Mutations in a minibinder against a bacterial STAS domain-containing protein

A glycine on a helix of the target, a bacterial STAS domain-containing protein, left the backbone exposed at the site facing this 88-residue minibinder. All structures and outcomes here were computed, and none was measured experimentally.

Target sequence: MTKSLMPEQNLHTPLQEIIEKLVSSTGSGTGLFLDLAELDFEEGAAVALLVDQIKQYLKRDGRLDLFQAPQVLAHNLYRVGLLTHPRLTLTQTRMDEAHAG

Starting binder sequence: NKKKKKWKNLKKHVNAFLKVIKKKIKKGESLESLLDLLETFEIVVEDEFSYDPELYKPFEKAMKELKKKIKKLYKKYKKKKKKKKKKK

Predicted structure:
């Protein structure tokens, strides 16, 4: 007997939703658009997880458009060499909005 | 005090990362996938340690120990899951 997929409805975070979209997308066709305005990183593990999922998505020949990416995400995408990837488009959140919290 | 704060923050990041690793192990992710994620994590967290050899050397050691711990957790889970299947 299979267990139910999600027996209780938990609050999902913006990060969890974004990761689910990256994981579930085939990476072909018109591409994937992600609005990151609500994204907030509490620790480096969360940043690392998202960076890794973006890397795996881009390996599948997908196009990825990151809208209003937090500065910490863009910085670390740069550090791992993904920021200049030909299938990645990124715009950053304005400084006074992103650094409030 | 600032050096102690950096180490406290690293410990916080490592603990959160291990929670992620444990979840991925339970979901059946491969060891290779976990070590790839560790490499990304190391890049993300090393930024605070990078220009001071007194900080970077212990940081490198801590990351090597984290890698060993991940391998140990992976092996422990495989043994535990094998025992669970025998009981059922």
């Amino acid at each position: 007997m299979t267990k139910s997929l999600m027996p209780e409805q938990n609050l999902h975070t913006p990060l969890q939703e974004i990761i689910e979209k990256l994981v579930s997308s085939t990476g072909s066709g018109t591409g994937l658009f992600l609005d990151l305005a609500e994204l907030d990183f509490e620790e480096g593990a969360a940043v690392a997880l998202l960076v890794d999922q973006i890397k795996q998505y881009l390996k599948r020949d997908g196009r990825l458009d990151l809208f209003q990416a937090p500065q910490v995400l863009a910085h670390n995408l740069y550090r791992v060499g993904l920021l200049t990837h030909p299938r990645l488009t990124l715009t950053q959140t304005r400084m006074d909005e992103a650094h409030a919290g | 005090n600032k050096k102690k704060k950096k180490w406290k923050n690293l410990k916080k990041h490592v603990n959160a990362f291990l929670k992620v690793i444990k979840k991925k192990i339970k979901k059946g992710e491969s060891l290779e996938s976990l070590l790839d994620l560790l490499e990304t994590f190391e890049i993300v967290v090393e930024d605070e340690f990078s220009y001071d050899p007194e900080l970077y050397k212990p940081f490198e050691k801590a990351m090597k120990e984290l890698k060993k711990k991940i391998k140990k957790l992976y092996k422990k889970y495989k043994k535990k899951k094998k025992k669970k299947k025998k009981k059922k």

That glycine, G44, met H13 from binder helix 1 and F41 and V44 from helix 2. Helix 2 also reached target A48, D52 and R79. Each design was made from, and compared with, the best so far, called the baseline. All mutations were in the binder.

1. A16Y/V44D/E46D lowered predicted affinity sharply. In the baseline, A16 had touched target E43, V44 had nestled among target G44, V47, A48 and N76, and E46 had formed a salt bridge with target R79. The mutant could not be placed reliably. Burying a charge at position 44 was a plausible cause, although the mutations were not separated.

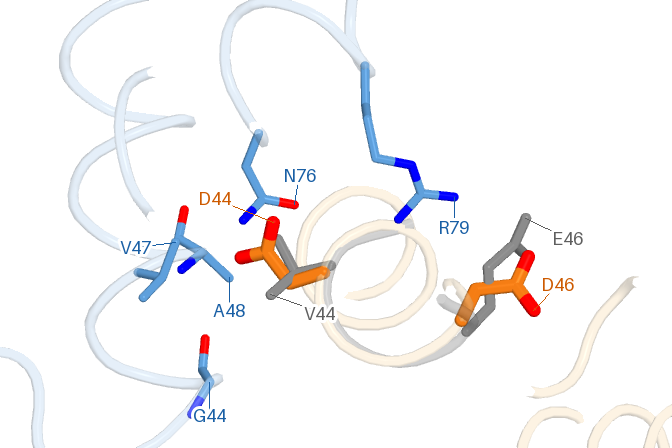
V44D and E46D laid onto the earlier pose near target G44, V47, A48, N76 and R79, with old side chains gray, new ones orange and target residues blue. Dashes in these pictures mark polar contacts in a single prediction; the text follows the consensus of the predictions, so the two can differ.

2. With F41S, predicted affinity fell steeply. The phenylalanine had covered target G44, A45 and A48, and serine left no dependable binding mode. These small residues probably needed a large nonpolar partner to reach them.

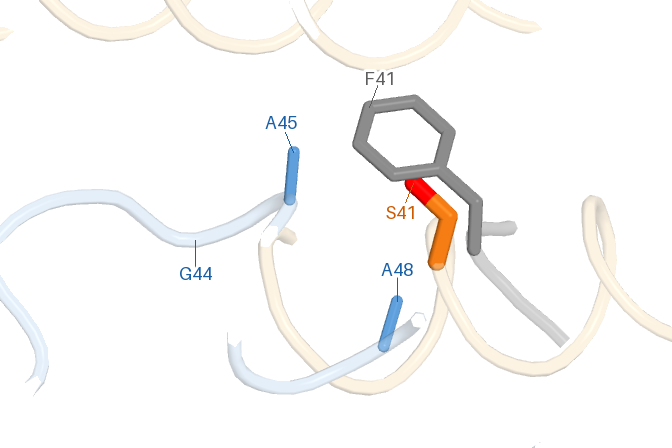
F41S beside target G44, A45 and A48.

3. I43T reduced predicted affinity. Threonine kept both the backbone hydrogen bond to target R79 and the packing against R79 and V80, while binder H13 stopped packing against target G44. The smaller, more polar side chain may have covered the same patch less well.

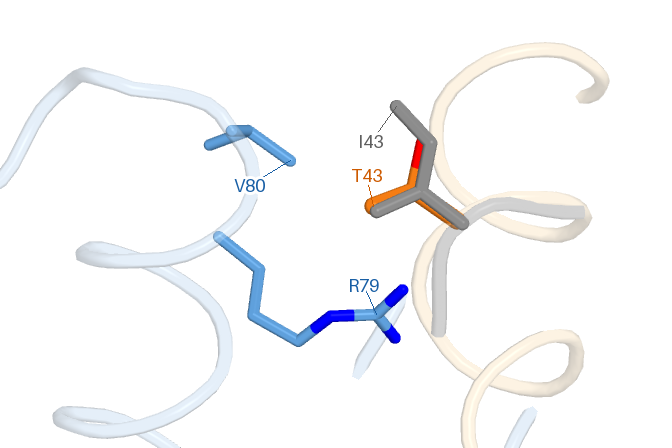
I43T beside target R79 and V80.

4. L37F raised predicted affinity and entered the baseline. Leucine had rested against target D52 alone, whereas phenylalanine also reached A48 and L49. The ring presumably buried more of the helix's nonpolar face.

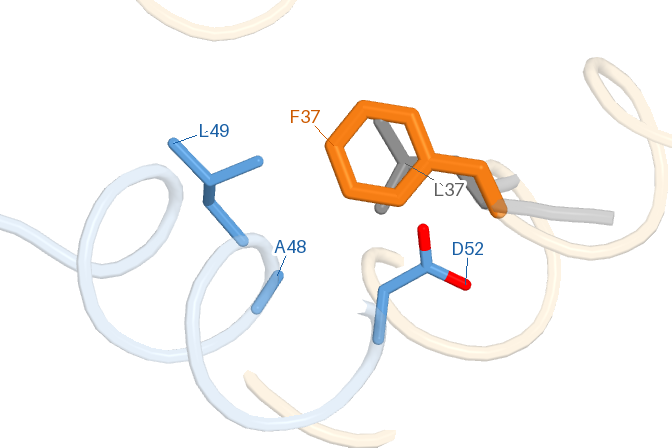
L37F with target A48, L49 and D52.

5. V44L caused a large fall in predicted affinity. Valine had fitted among target G44, V47, A48 and N76, but leucine yielded no credible complex. Since both are nonpolar, the result suggested a tight limit on size or shape.

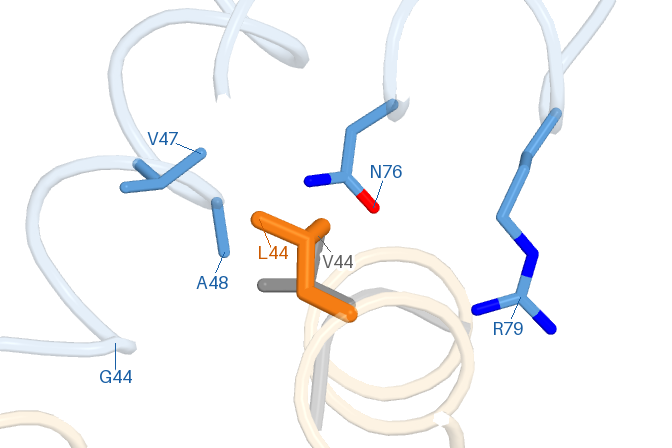
V44L with target G44, V47, A48, N76 and R79.

6. After H13A/F41L/I43E, predicted affinity fell. Alanine touched target A45 but gave up the histidine's contacts with E43 and G44, including a hydrogen bond to the G44 backbone. L41 still met target A45 and A48. Binder E43 traded the isoleucine's packing and backbone hydrogen bond for a salt bridge to target R79, and binder V45 gained contact with target G44. The gains apparently did not cover the losses.

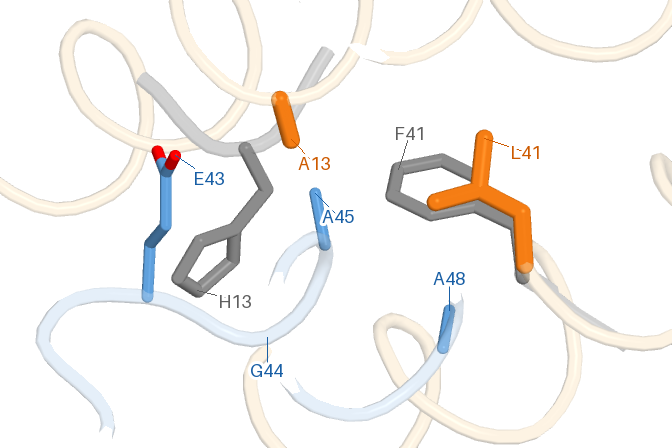
H13A and F41L near target E43, G44, A45 and A48.

7. K12R left predicted affinity essentially unchanged and was not kept. Lysine had only grazed target E42 and E43, while arginine donated a hydrogen bond to the E42 backbone. At the interface edge, that bond may merely have replaced one to water.

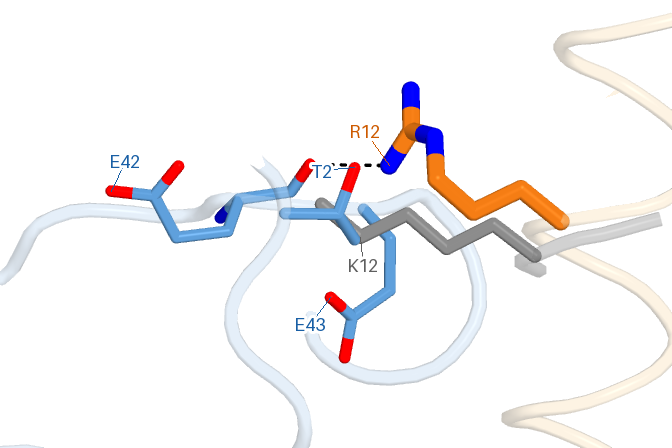
K12R near target T2, E42 and E43.

8. K23R/I43P/E46A sent predicted affinity far down, and the complex became uncertain. K23 had made no stable target contact, but I43 and E46 had both engaged target R79. Proline could have distorted helix 2, and alanine could not form the salt bridge; either might have contributed.

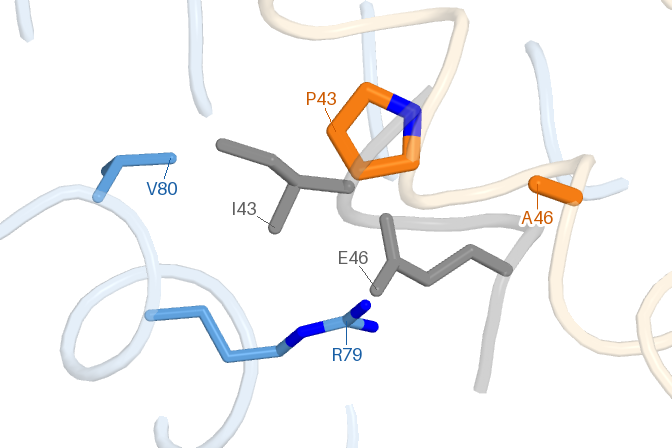
I43P and E46A beside target R79 and V80.

9. For F17M/F37R, predicted affinity dropped sharply. Methionine lost a marginal contact with target A45. Arginine formed a salt bridge to target D52 and a hydrogen bond to Q56, but abandoned A48 and L49. The binder shifted, gaining contacts with target E43 and A45 while H13 left target G44 and V20 left target L49. Polar pairing seemed a poor replacement for the ring's packing, though F17M may have shared the blame.

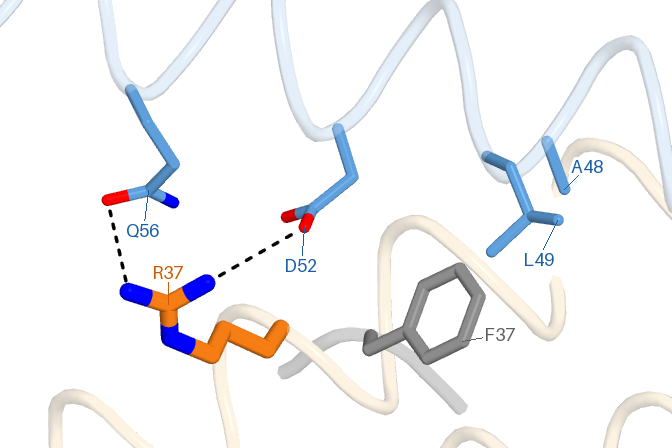
F37R with target A48, L49, D52 and Q56.

10. K12F lowered predicted affinity. The ring lay against target E43, which lysine had only brushed, but binder V20 lost target L49 and binder F37 lost target A48. Accommodating it may have eased the binder away from the nonpolar face.

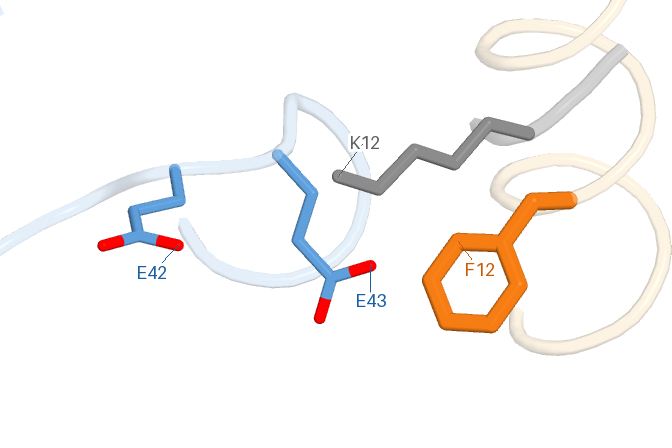
K12F beside target E42 and E43.

11. F37Y/I43K/V45P produced a steep fall in predicted affinity. F37 had covered target A48, L49 and D52, I43 had met R79 and V80, and V45 had skimmed G44. With no trustworthy model of the new complex, contacts could not identify the cause, although a proline within helix 2 was again suspect.

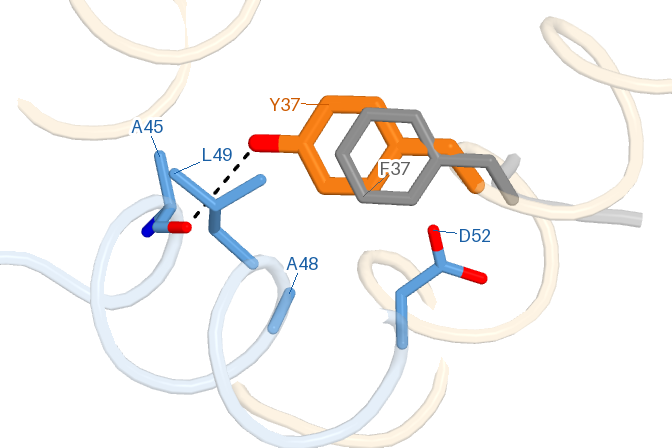
F37Y near target A45, A48, L49 and D52.

12. With H13E, predicted affinity rose, and the mutation was carried forward. Glutamate preserved the packing against target E43 and G44 and extended hydrogen bonding from the G44 backbone to that of A45. A carboxylate can accept bonds from neighbouring backbone amides, which probably suited this exposed stretch.

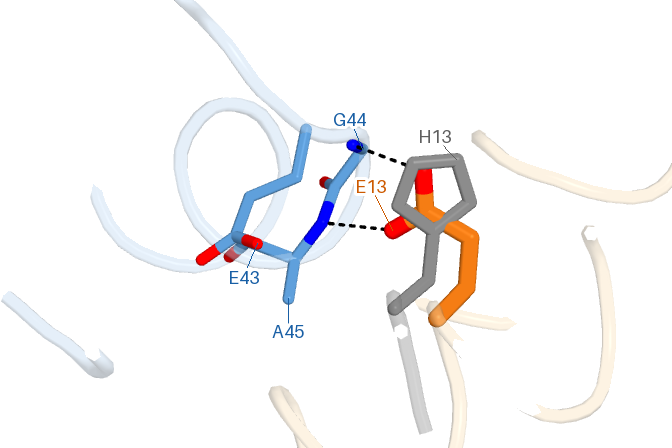
H13E with target E43, G44 and A45.

13. K24Y/T40I increased predicted affinity and became the baseline. Tyrosine replaced a salt bridge to target D52 with packing against L49 and D52 and hydrogen bonds to D52 and Q53. Isoleucine kept threonine's contacts with target A48 and V51 and added D52. Either mutation could have helped by burying more surface, even though binder E13 now lay near the like charge of target E43.

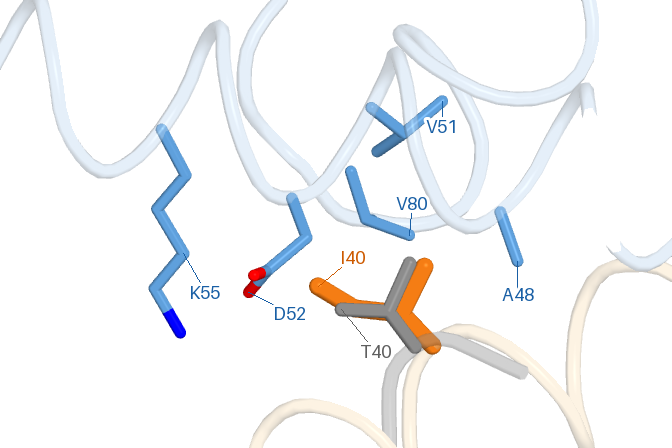
T40I with target A48, V51, D52, K55 and V80.

14. V20I/K27N/V45I brought a rise in predicted affinity, and all three were retained. I20 rested on target A45 and L49, where valine had scarcely reached L49, and I45 gained steady contact with target G44. N27 only grazed target K3 and L5, so the larger nonpolar side chains were the likelier contributors.

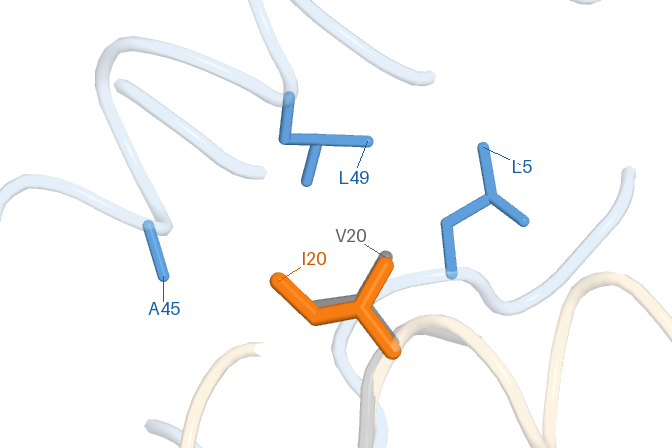
V20I near target L5, A45 and L49, with the old binder laid onto the new pose.

15. Under K5R/Y56K, predicted affinity held about level, and the baseline stood. Neither position 5 in helix 1 nor position 56 in helix 3 made lasting contact with the target, before or after mutation.

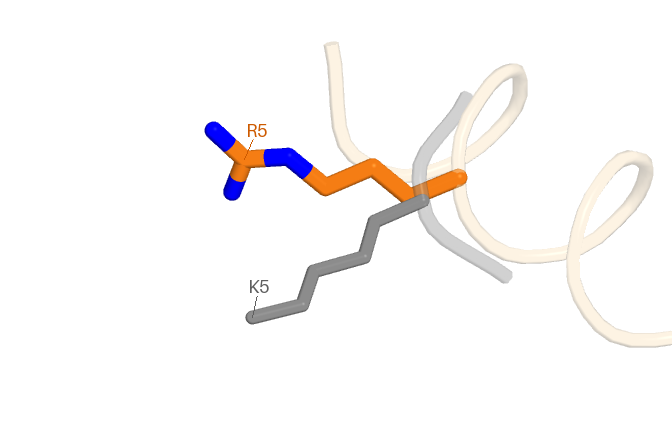
K5R, with no target residue close enough to draw.

16. E13F/D47N decreased predicted affinity. Phenylalanine still lay against target E43 and G44 but could not hydrogen bond to the G44 and A45 backbone. D47 had formed a hydrogen bond to target H75 and a salt bridge to R79; asparagine made only a hydrogen bond to R79. Losing either carboxylate could have explained the fall.

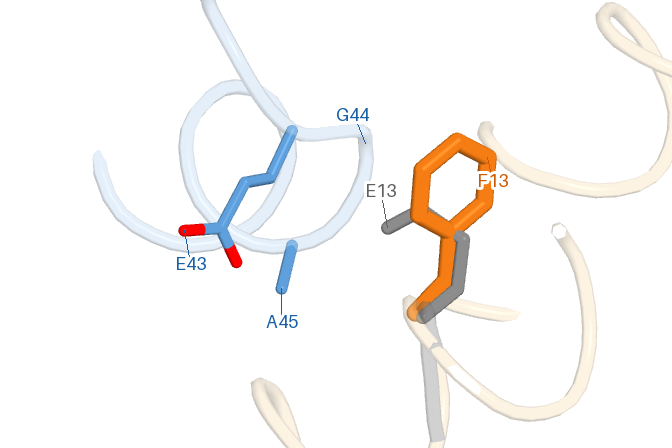
E13F beside target E43, G44 and A45.

17. Following Y24L/V44A, predicted affinity fell. Leucine kept the tyrosine's contact with target L5 but lost L49, D52 and Q53. Alanine made only glancing contact with the hollow around target G44, A48 and N76 that valine had filled. Both mutations thinned the interface, and their shares were unresolved.

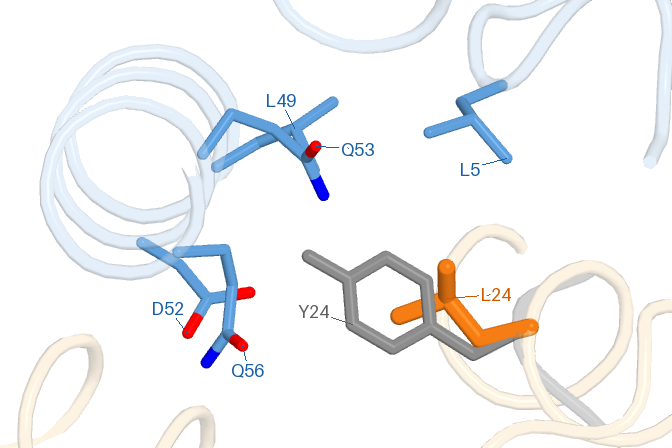
Y24L with target L5, L49, D52, Q53 and Q56.

Design 14 was the best overall, carrying H13E/V20I/K24Y/K27N/L37F/T40I/V45I. Its predicted affinity was far above that of the starting binder, and its interface was modelled with confidence.

Final binder sequence: NKKKKKWKNLKKEVNAFLKIIKKYIKNGESLESLLDFLEIFEIVIEDEFSYDPELYKPFEKAMKELKKKIKKLYKKYKKKKKKKKKKK

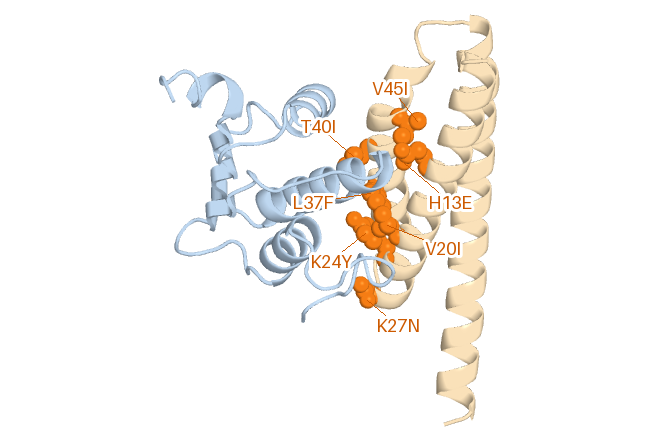
The final complex, with the target pale blue, the binder pale orange and side chains that differ from the start as orange spheres.

The predictions favored close nonpolar coverage of the target helix from G44 to D52. Single mutations supported phenylalanine at binder positions 37 and 41 and valine at 44, along with isoleucine at 43 against target R79 and V80. Isoleucines at 20, 40 and 45, and a tyrosine at 24 that both packed and hydrogen bonded, were favored only as parts of combinations. Around this core, the preferred design used glutamate at 13 to engage the target backbone at G44 and A45, and kept acidic residues at 46 and 47 beside target R79, though these two were never varied alone.

The predictions disfavored leucine at binder position 44, small polar residues at 41 or 43, and phenylalanine at 12. Designs containing proline in helix 2, aspartate or alanine at 44, or a salt bridge gained at the expense of packing at 37 or 43 also lost predicted affinity, always alongside other mutations.